The target is methylated-DNA--[protein]-cysteine S-methyltransferase from Verrucomicrobiota.

Target sequence, possibly a single domain: MLCYDTYVLGNLTCTYVFTDVGLVSFEPEAKATKWRPSADWRRRLDDHFSGKSKLTDFDMAGTAFQKTVWRAIADIPRGETRTYTELAQIVGKPKAARAVASACAQNPLLFVIPCHRVVAKHGLGGYKYGTALKQQLLEQELC

Starting antibody Fv, with heavy (HC) and light (LC) chains each numbered sequentially: VH: EVQLVESGGNLVQPGGSLRLSCEVSGFTISTYNMSWVRQAPGQGLEWLSIIYIYGDISYAESVKDRFTISRPDSKNTLYLQMNSLRAEDTGTYFCARFNVKYSAGIDVWGQGTTVTVSS VL: DIQMTQSPSSLSASVGDRVTITCQASQDIDDDLNWYQQKPGKAPKLLIYGASNLYTGVSSKFSGSGSGTHFTLTISSLQPEDIATYYCQQTDDSPKSFGGGTKVEIK

Predicted complex (target, then binder):
Amino acid sequence: MLCYDTYVLGNLTCTYVFTDVGLVSFEPEAKATKWRPSADWRRRLDDHFSGKSKLTDFDMAGTAFQKTVWRAIADIPRGETRTYTELAQIVGKPKAARAVASACAQNPLLFVIPCHRVVAKHGLGGYKYGTALKQQLLEQELC
Amino acid sequence: EVQLVESGGNLVQPGGSLRLSCEVSGFTISTYNMSWVRQAPGQGLEWLSIIYIYGDISYAESVKDRFTISRPDSKNTLYLQMNSLRAEDTGTYFCARFNVKYSAGIDVWGQGTTVTVSS
Amino acid sequence: DIQMTQSPSSLSASVGDRVTITCQASQDIDDDLNWYQQKPGKAPKLLIYGASNLYTGVSSKFSGSGSGTHFTLTISSLQPEDIATYYCQQTDDSPKSFGGGTKVEIK
């Protein structure tokens, strides 16, 4: 059964979808969906973003490689970054930096899986929602 | 403080088996890529194997199918099971911690344990 | 497999001399090259990572340069404590191969 809710993160109103298994999507748009409204996840998200606990219950669609990359990204601490090449070493595919970058771009759980913490060797690299937001998120995490 | 301490090196006959251990302190072993590197007497360093954070394993061709690297979650210890040993496997075996922050450099080494394969 | 060719295999220099050691890769490894120092009877220690970055606590007399296939390690003023064998290692791909080493001695 698919449920949804909105979540305010800073000045953004996000929309997320979940099942009994876990989070399916988390997007930086305020929107209603056809799914059942449910507030059951609000405390869990509060605890995650405040650092009281770490979410691990995900119901993401993707390849085994994508899920390994997303797990590795989820493990990057706040205030730290990793390059695409470093993640390729972490996930055990050292020549796969381009495939890692592609997996980052396909992240279904924005902010929860912190792909803004993945950067190019020389600069920020890309970000689905623009490099200005990426830079802002990284700067805020240094505080 | 971070330390790697190898043990299990011994004298063994060709065709024999040996298990090396590397006890880790000061960090959780499953949060780093871990490796074995050997050095034959008077010779250079040879990379042997790596176990990556999320479980992928790679071996040098010279030891593939004879050596097995492992890292059981419950023990904070790295192992190298060595089977079908040959004279050319003689050397000092180092436990190594790879750190992606330092360009996948080995930032911590153990002191080594000595293996001698001789009739 | 990526082959690392290190030269010279040994060298002898006077105290205070500038020493340069080279390492060549059989294919482009970008800057995925690290340098280690191994003193007799000891485990190696990391000196330089990513071709040119000084590891924490390492003397600034050591410097590295290069990218692609040609790399150098420089010791600006050789001292007795620098007697060691120096190794390069590529980390671009497995096997994470080492160079053959350069033994540095004092005349």
């Amino acid at each position: 059964m698919l449920c949804y809710d909105t979540y305010v993160l800073g000045n953004l109103t996000c929309t997320y979808v979940f099942t009994d298994v876990g989070l399916v999507s988390f997007e930086p748009e305020a929107k209603a969906t056809k799914w059942r409204p449910s507030a059951d996840w609000r405390r869990r998200l509060d605890d995650h973003f405040s650092g009281k606990s770490k979410l691990t219950d995900f119901d993401m669609a993707g390849t085994a490689f994508q899920k390994t990359v997303w797990r590795a990204i989820a493990d990057i601490p706040r205030g730290e970054t990793r390059t695409y090449t470093e993640l390729a070493q972490i996930v055990g595919k050292p020549k796969a930096a381009r495939a890692v970058a592609s997996a980052c771009a396909q992240n279904p759980l924005l902010f929860v899986i912190p792909c803004h913490r993945v950067v190019a060797k020389h600069g920020l690299g890309g970000y689905k929602y623009g490099t200005a937001l990426k830079q802002q998120l990284l700067e805020q995490e240094l505080c | 403080e971070v330390q790697l301490v190898e043990s299990g090196g011994n004298l063994v006959q060709p065709g024999g088996s040996l298990r090396l251990s590397c006890e880790v302190s000061g960090f959780t072993i499953s949060t780093y890529n871990m490796s074995w590197v050997r050095q034959a007497p008077g010779q250079g360093l040879e990379w042997l194997s790596i176990i990556y954070i999320y479980g992928d394993i790679s071996y040098a061709e010279s030891v593939k199918d004879r050596f097995t690297i492992s890292r059981p979650d419950s023990k904070n210890t790295l192992y190298l099971q060595m089977n079908s040993l040959r004279a050319e496997d003689t050397g000092t075996y180092f436990c190594a911690r790879f750190n992606v922050k330092y360009s996948a450099g080995i930032d911590v080494w153990g002191q080594g344990t000595t293996v001698t394969v001789s009739s | 497999d990526i082959q690392m060719t290190q030269s010279p295999s040994s060298l002898s220099a006077s105290v205070g001399d500038r020493v340069t050691i080279t390492c060549q890769a059989s294919q482009d490894i970008d800057d995925d090259l690290n340098w280690y120092q191994q003193k007799p009877g000891k485990a190696p220690k990391l000196l330089i990572y990513g071709a040119s970055n000084l590891y924490t606590g390492v003397s600034s007399k050591f410097s590295g340069s290069g990218s692609g296939t040609h790399f150098t390690l420089t010791i600006s003023s050789l001292q007795p404590e620098d007697i060691a064998t120096y190794y390069c290692q590529q980390t671009d791909d497995s096997p994470k191969s080492f160079g053959g080493g350069t033994k540095v001695e004092i005349k």

All structures and binding outcomes here are computed predictions, not measurements.

The first round changes Y to Q at HC position 54, where the tyrosine lies against target T68, R71, A72 and I90 and hydrogen-bonds to D75. Is binding lost? Yes, predicted binding declines sharply, and the antibody can no longer be placed reliably on the target. Glutamine can form hydrogen bonds, but it probably cannot cover this helical surface as a broad ring does.

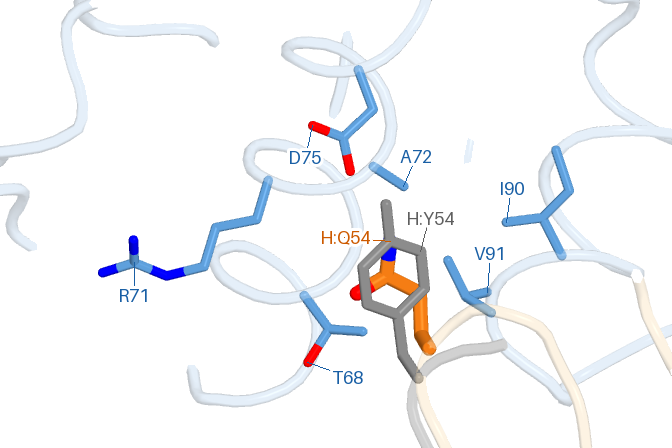
Y to Q at HC position 54, with the old side chain gray, the new one orange, and target T68, R71, A72, D75, I90 and V91 blue. These views use one predicted model apiece and draw its polar contacts as dashes; the text follows the consensus of the predictions, so the two can differ.

HC V100 rests against target E86 and I90. Might V to T at position 100 be expected to bind more poorly? Yes, much poorer binding is expected, and the modelled complex becomes uncertain. Threonine has nearly the shape of valine, so the likely cost is putting a hydroxyl against the nonpolar side chain of I90.

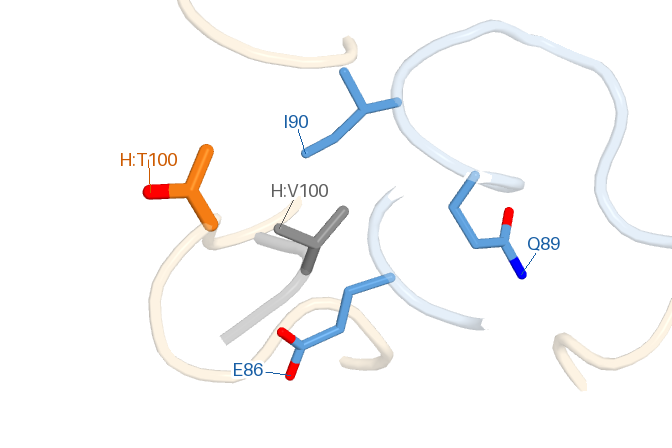
V to T at HC position 100, overlaid on the earlier design's pose, with target E86, Q89 and I90.

HC I53 also contacts target I90. Should I to V at position 53 be considered a gain-of-binding mutation? Yes, it gains predicted binding and becomes the baseline, the best design so far and the parent of the next round. Valine still touches I90, so the contacts don't explain the gain, though a shorter branched side chain may fit more comfortably.

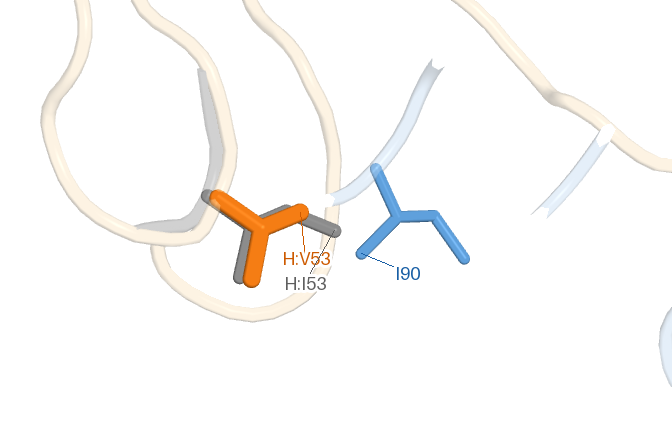
I to V at HC position 53, with target I90.

HC Y102, in CDR-H3, makes no lasting contact with the target. Does Y to L at position 102 help or hurt? It helps predicted binding, and the leucine is carried forward. It has no consistent contact either, so any benefit is presumably indirect, perhaps through the shape of the loop.

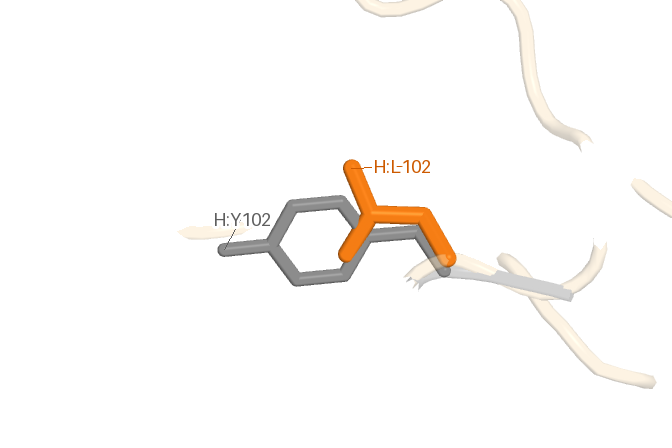
Y to L at HC position 102, with no target residue near enough to show.

The next round pairs two HC mutations, Y to F at position 52 and A to P at position 104. The tyrosine sits against target Q89 and G92, while the alanine just grazes Q89. Is the pair likely to strengthen binding? No, it is predicted to weaken it greatly, leaving no dependable model of the complex. The missing hydroxyl could matter, or proline could distort CDR-H3, but this round cannot separate the two.

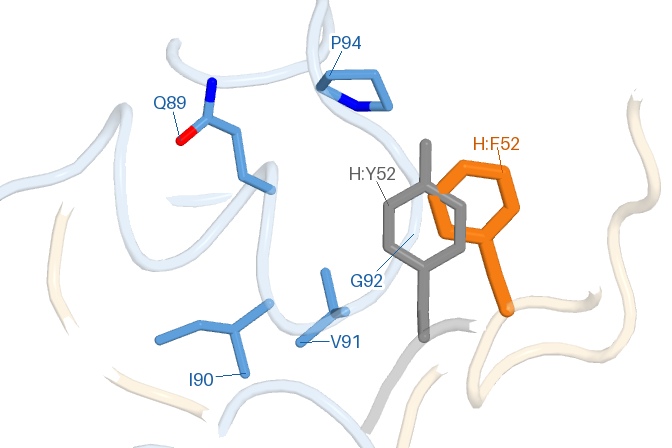
Y to F at HC position 52, with target Q89, I90, V91, G92 and P94.

Is binding lost with A to N at HC position 104, the alanine that brushes target Q89? No, predicted binding is preserved, and with no clear gain the baseline keeps alanine. Asparagine adds a hydrogen bond to Q89, which may only repay the cost of pulling its amide away from water.

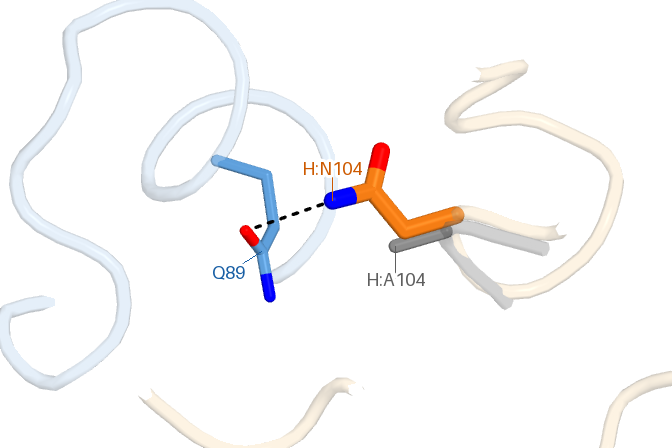
A to N at HC position 104, with target Q89.

HC T31, in CDR-H1, has no regular partner on the target. Might T to S at position 31 be expected to weaken binding? No, binding should be similar, and the baseline stands. Serine finds no partner either, suggesting that the lost methyl group matters little to the interface.

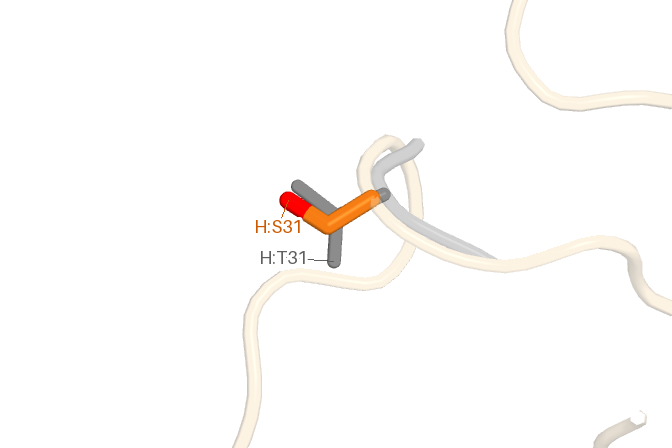
T to S at HC position 31, with no target residue close enough to draw.

Now come S to H at HC position 58 and P to T at LC position 95. Neither original residue touches the target consistently. Should this count as a gain-of-binding variant? Yes, it gains predicted binding, and both mutations join the baseline. The histidine lightly brushes target G92, the threonine makes no stable contact, and HC V100 now also reaches target Q89. A small resettling of the loops is plausible, but neither mutation can be credited alone.

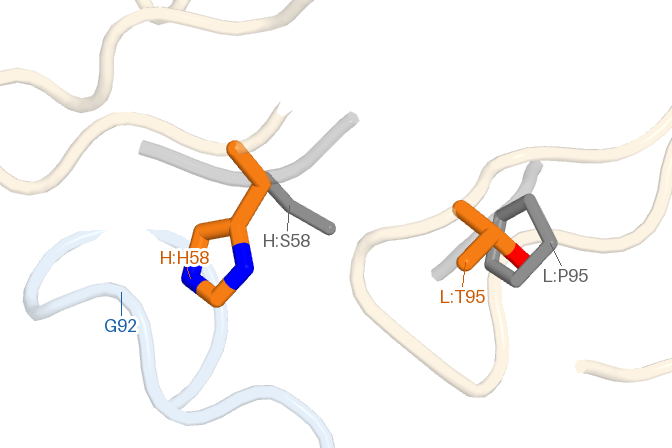
S to H at HC position 58 and P to T at LC position 95, with target G92.

HC V100 now nestles against target E86, Q89 and I90. Does V to F at position 100 help or hurt? It hurts predicted binding, so valine stays. The ring keeps E86 and I90 and reaches target R82, but gives up Q89. Together with the threonine result, this suggests a site suited to something both nonpolar and compact.

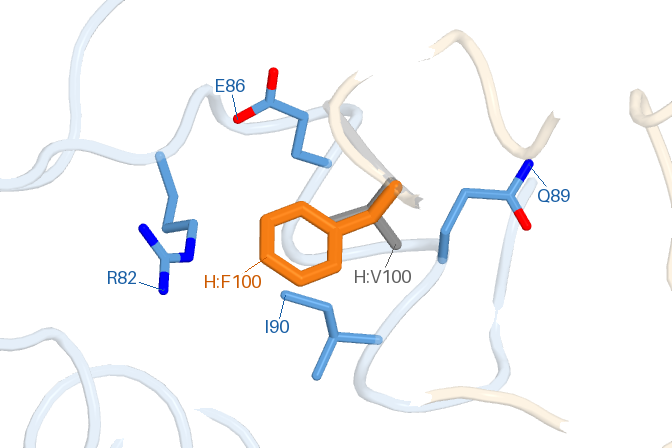
V to F at HC position 100, with target R82, E86, Q89 and I90.

Another round combines Y to Q at HC position 52 with D to N at LC position 31. The tyrosine covers target Q89 and G92, and the aspartate forms a salt bridge with target K121. Is this likely to strengthen binding? No, the prediction is far weaker binding, with no trustworthy placement of the antibody. An aromatic surface and a charge pair disappear together, and either or both could be responsible.

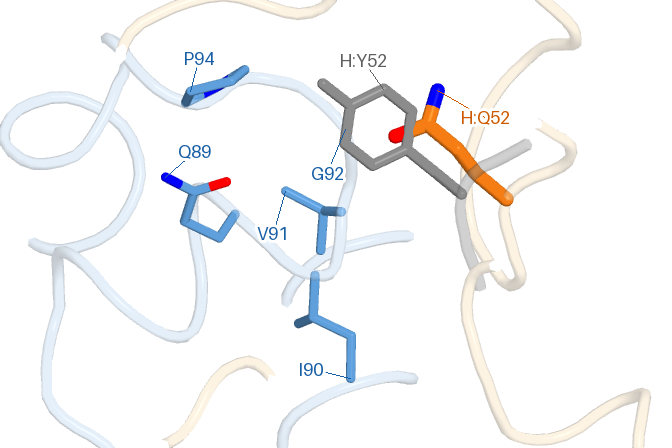
Y to Q at HC position 52, with target Q89, I90, V91, G92 and P94.

LC K96, in CDR-L3, hydrogen-bonds to target Q89. Is binding lost with K to L at position 96? Yes, computed binding declines, and lysine is retained. Leucine makes no lasting contact with the target, and its inability to donate a hydrogen bond to Q89 is the likely cause of the decline.

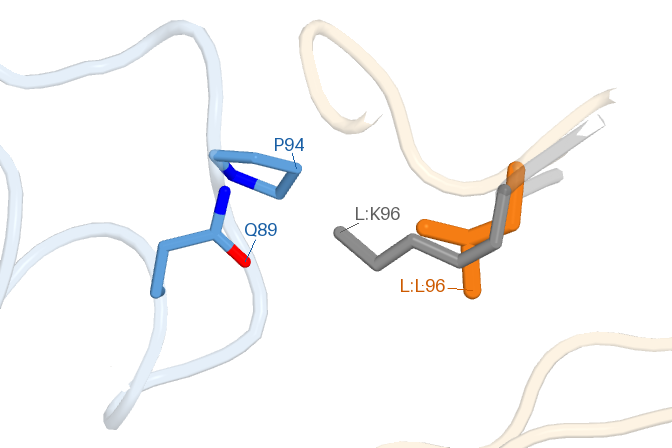
K to L at LC position 96, with target Q89 and P94.

In the current baseline, HC A104 rests against target Q89. Might A to S at position 104 be expected to bind more poorly? No, similar binding is expected, and the baseline is unchanged. Serine only skims Q89, while HC V100 loses its contact with Q89 and LC D93 its contact with target K95. Those particular contacts seem to be dispensable here.

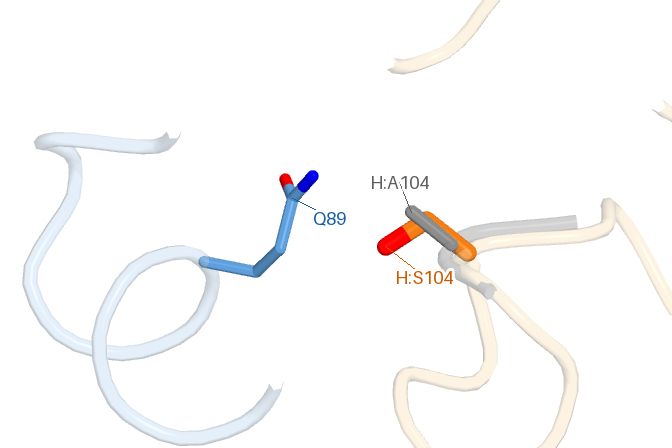
A to S at HC position 104, with target Q89.

LC Q27 makes only glancing contact with target K95. Should Q to E at position 27 be considered a gain-of-binding mutation? No, its predicted effect is neutral, and it is not kept. Glutamate does form a salt bridge with K95. That lysine already pairs with LC D92, however, so a second acidic partner may have little to add.

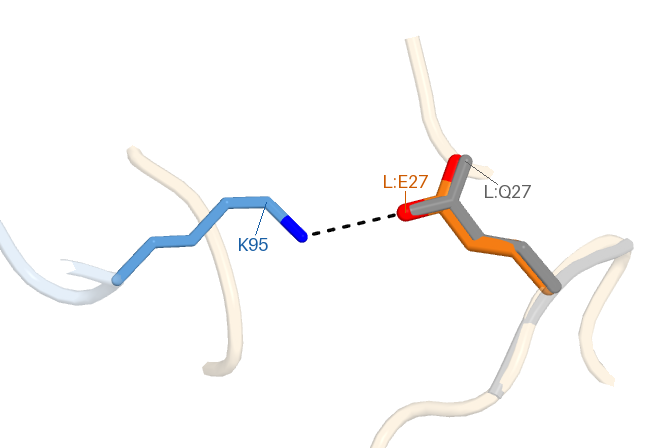
Q to E at LC position 27, with target K95.

Next, A to N at HC position 104 is paired with K to S at LC position 96. Both old residues meet target Q89, the alanine by packing and the lysine by a hydrogen bond. Does the combination help or hurt? It hurts predicted binding badly. Asparagine still lies against Q89, but serine has no stable contact. LC T91 loses its backbone hydrogen bond to Q89 and LC D92 its salt bridge to target K95, although LC S94 gains a hydrogen bond to the backbone of target G92. Asparagine alone is neutral on an earlier baseline, which points toward the loss of lysine, though a joint effect remains possible.

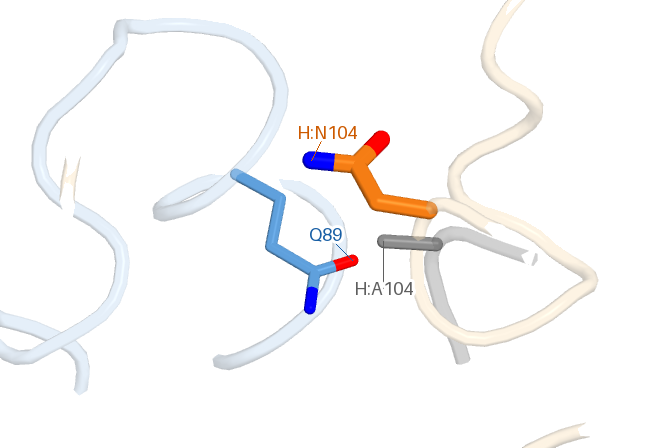
A to N at HC position 104, shown beside target Q89.

Is Y to I at HC position 52, replacing the ring that lies on target Q89 and G92, likely to strengthen binding? No, it is predicted to weaken it severely. Isoleucine contacts target V91 and G92 but not Q89. Elsewhere, HC Y54 loses target I90, HC D56 its salt bridge to target K93, and LC D93 its contact with target K95. Such scattered losses suggest that the tyrosine helps set how the whole antibody sits.

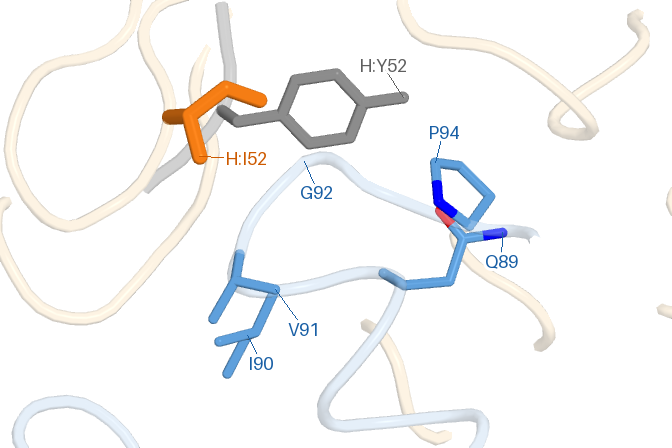
Y to I at HC position 52, with target Q89, I90, V91, G92 and P94.

HC K101 lies along target E86, forms a salt bridge with it and hydrogen-bonds to the backbone of target T81, but it also sits near the like charge of target R82. Does K to H at position 101 reduce affinity? Yes, it reduces predicted affinity, so lysine stays. Histidine touches R82 and E86 and hydrogen-bonds to E86, but the salt bridge and the T81 bond are gone. Those apparently outweigh any repulsion from R82.

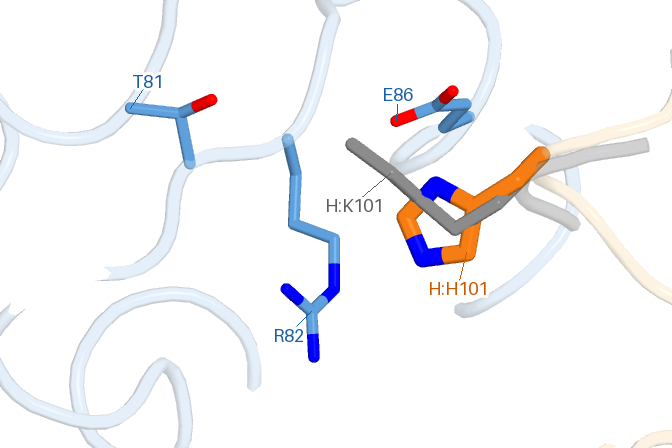
K to H at HC position 101, with target T81, R82 and E86.

HC V53 sits against target I90. Is binding lost with V to L at position 53? Yes, modelled binding declines. Leucine only grazes I90, and HC V100 loses its contact with target Q89. Valine and isoleucine both branch close to the backbone and both keep a full contact with I90, so leucine's more distant branch may put its bulk in a less useful place.

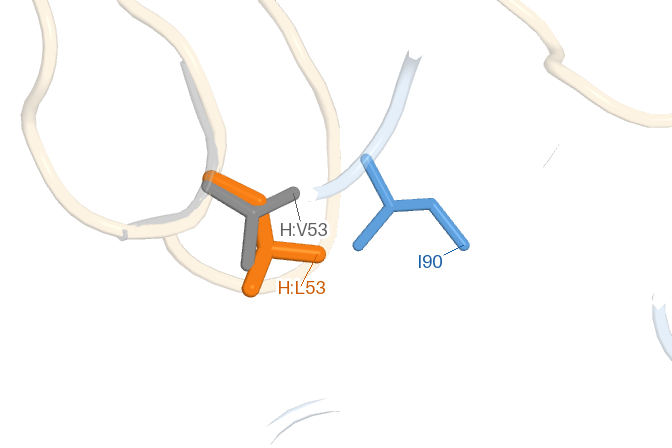
V to L at HC position 53, with target I90.

The best design overall carries I to V at position 53, S to H at position 58 and Y to L at position 102 on the HC, plus P to T at position 95 on the LC. It is predicted to bind far better than the starting antibody, and its interface is modelled with confidence.

Final design: VH: EVQLVESGGNLVQPGGSLRLSCEVSGFTISTYNMSWVRQAPGQGLEWLSIIYVYGDIHYAESVKDRFTISRPDSKNTLYLQMNSLRAEDTGTYFCARFNVKLSAGIDVWGQGTTVTVSS VL: DIQMTQSPSSLSASVGDRVTITCQASQDIDDDLNWYQQKPGKAPKLLIYGASNLYTGVSSKFSGSGSGTHFTLTISSLQPEDIATYYCQQTDDSTKSFGGGTKVEIK

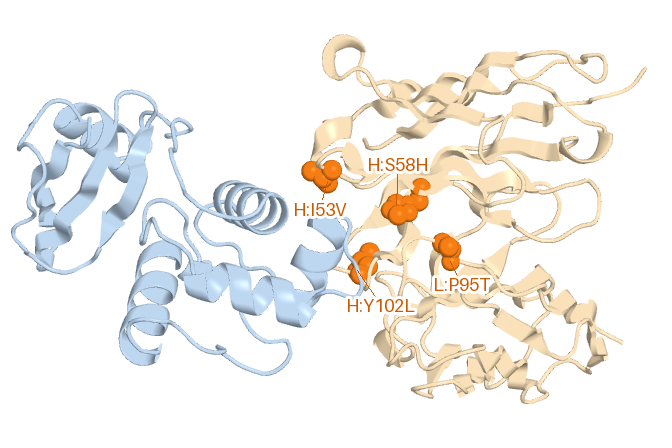
The whole final complex, with the target pale blue, the antibody pale orange, and side chains that differ from the start as orange spheres.

For this target, the predictions favor a binder that surrounds its helical residues Q89 and I90. Around I90, that means a tyrosine at HC position 54, which also hydrogen-bonds to target D75, and compact, nonpolar valines at HC positions 53 and 100. Around Q89, it means a tyrosine at HC position 52 and a hydrogen-bonding lysine at LC position 96, alongside bonds from HC N33 and the backbone of LC T91. Complementary charges flank this core. Lysine is favored at HC position 101, facing target E86, while HC D56, LC D92 and LC D31 pair with target K93, K95 and K121 respectively, though none of these aspartates is tested alone.

The predictions disfavor replacing those tyrosines with nonaromatic residues, giving up either lysine, adding polarity or bulk at HC position 100, and placing leucine at HC position 53. HC position 104 tolerates alanine, serine or asparagine, but an added hydrogen bond there, like an added salt bridge at LC position 27, brings no clear benefit. The predicted gains come from keeping the core contacts, trimming one side chain against I90, and changing loop residues that have little or no direct contact with the target.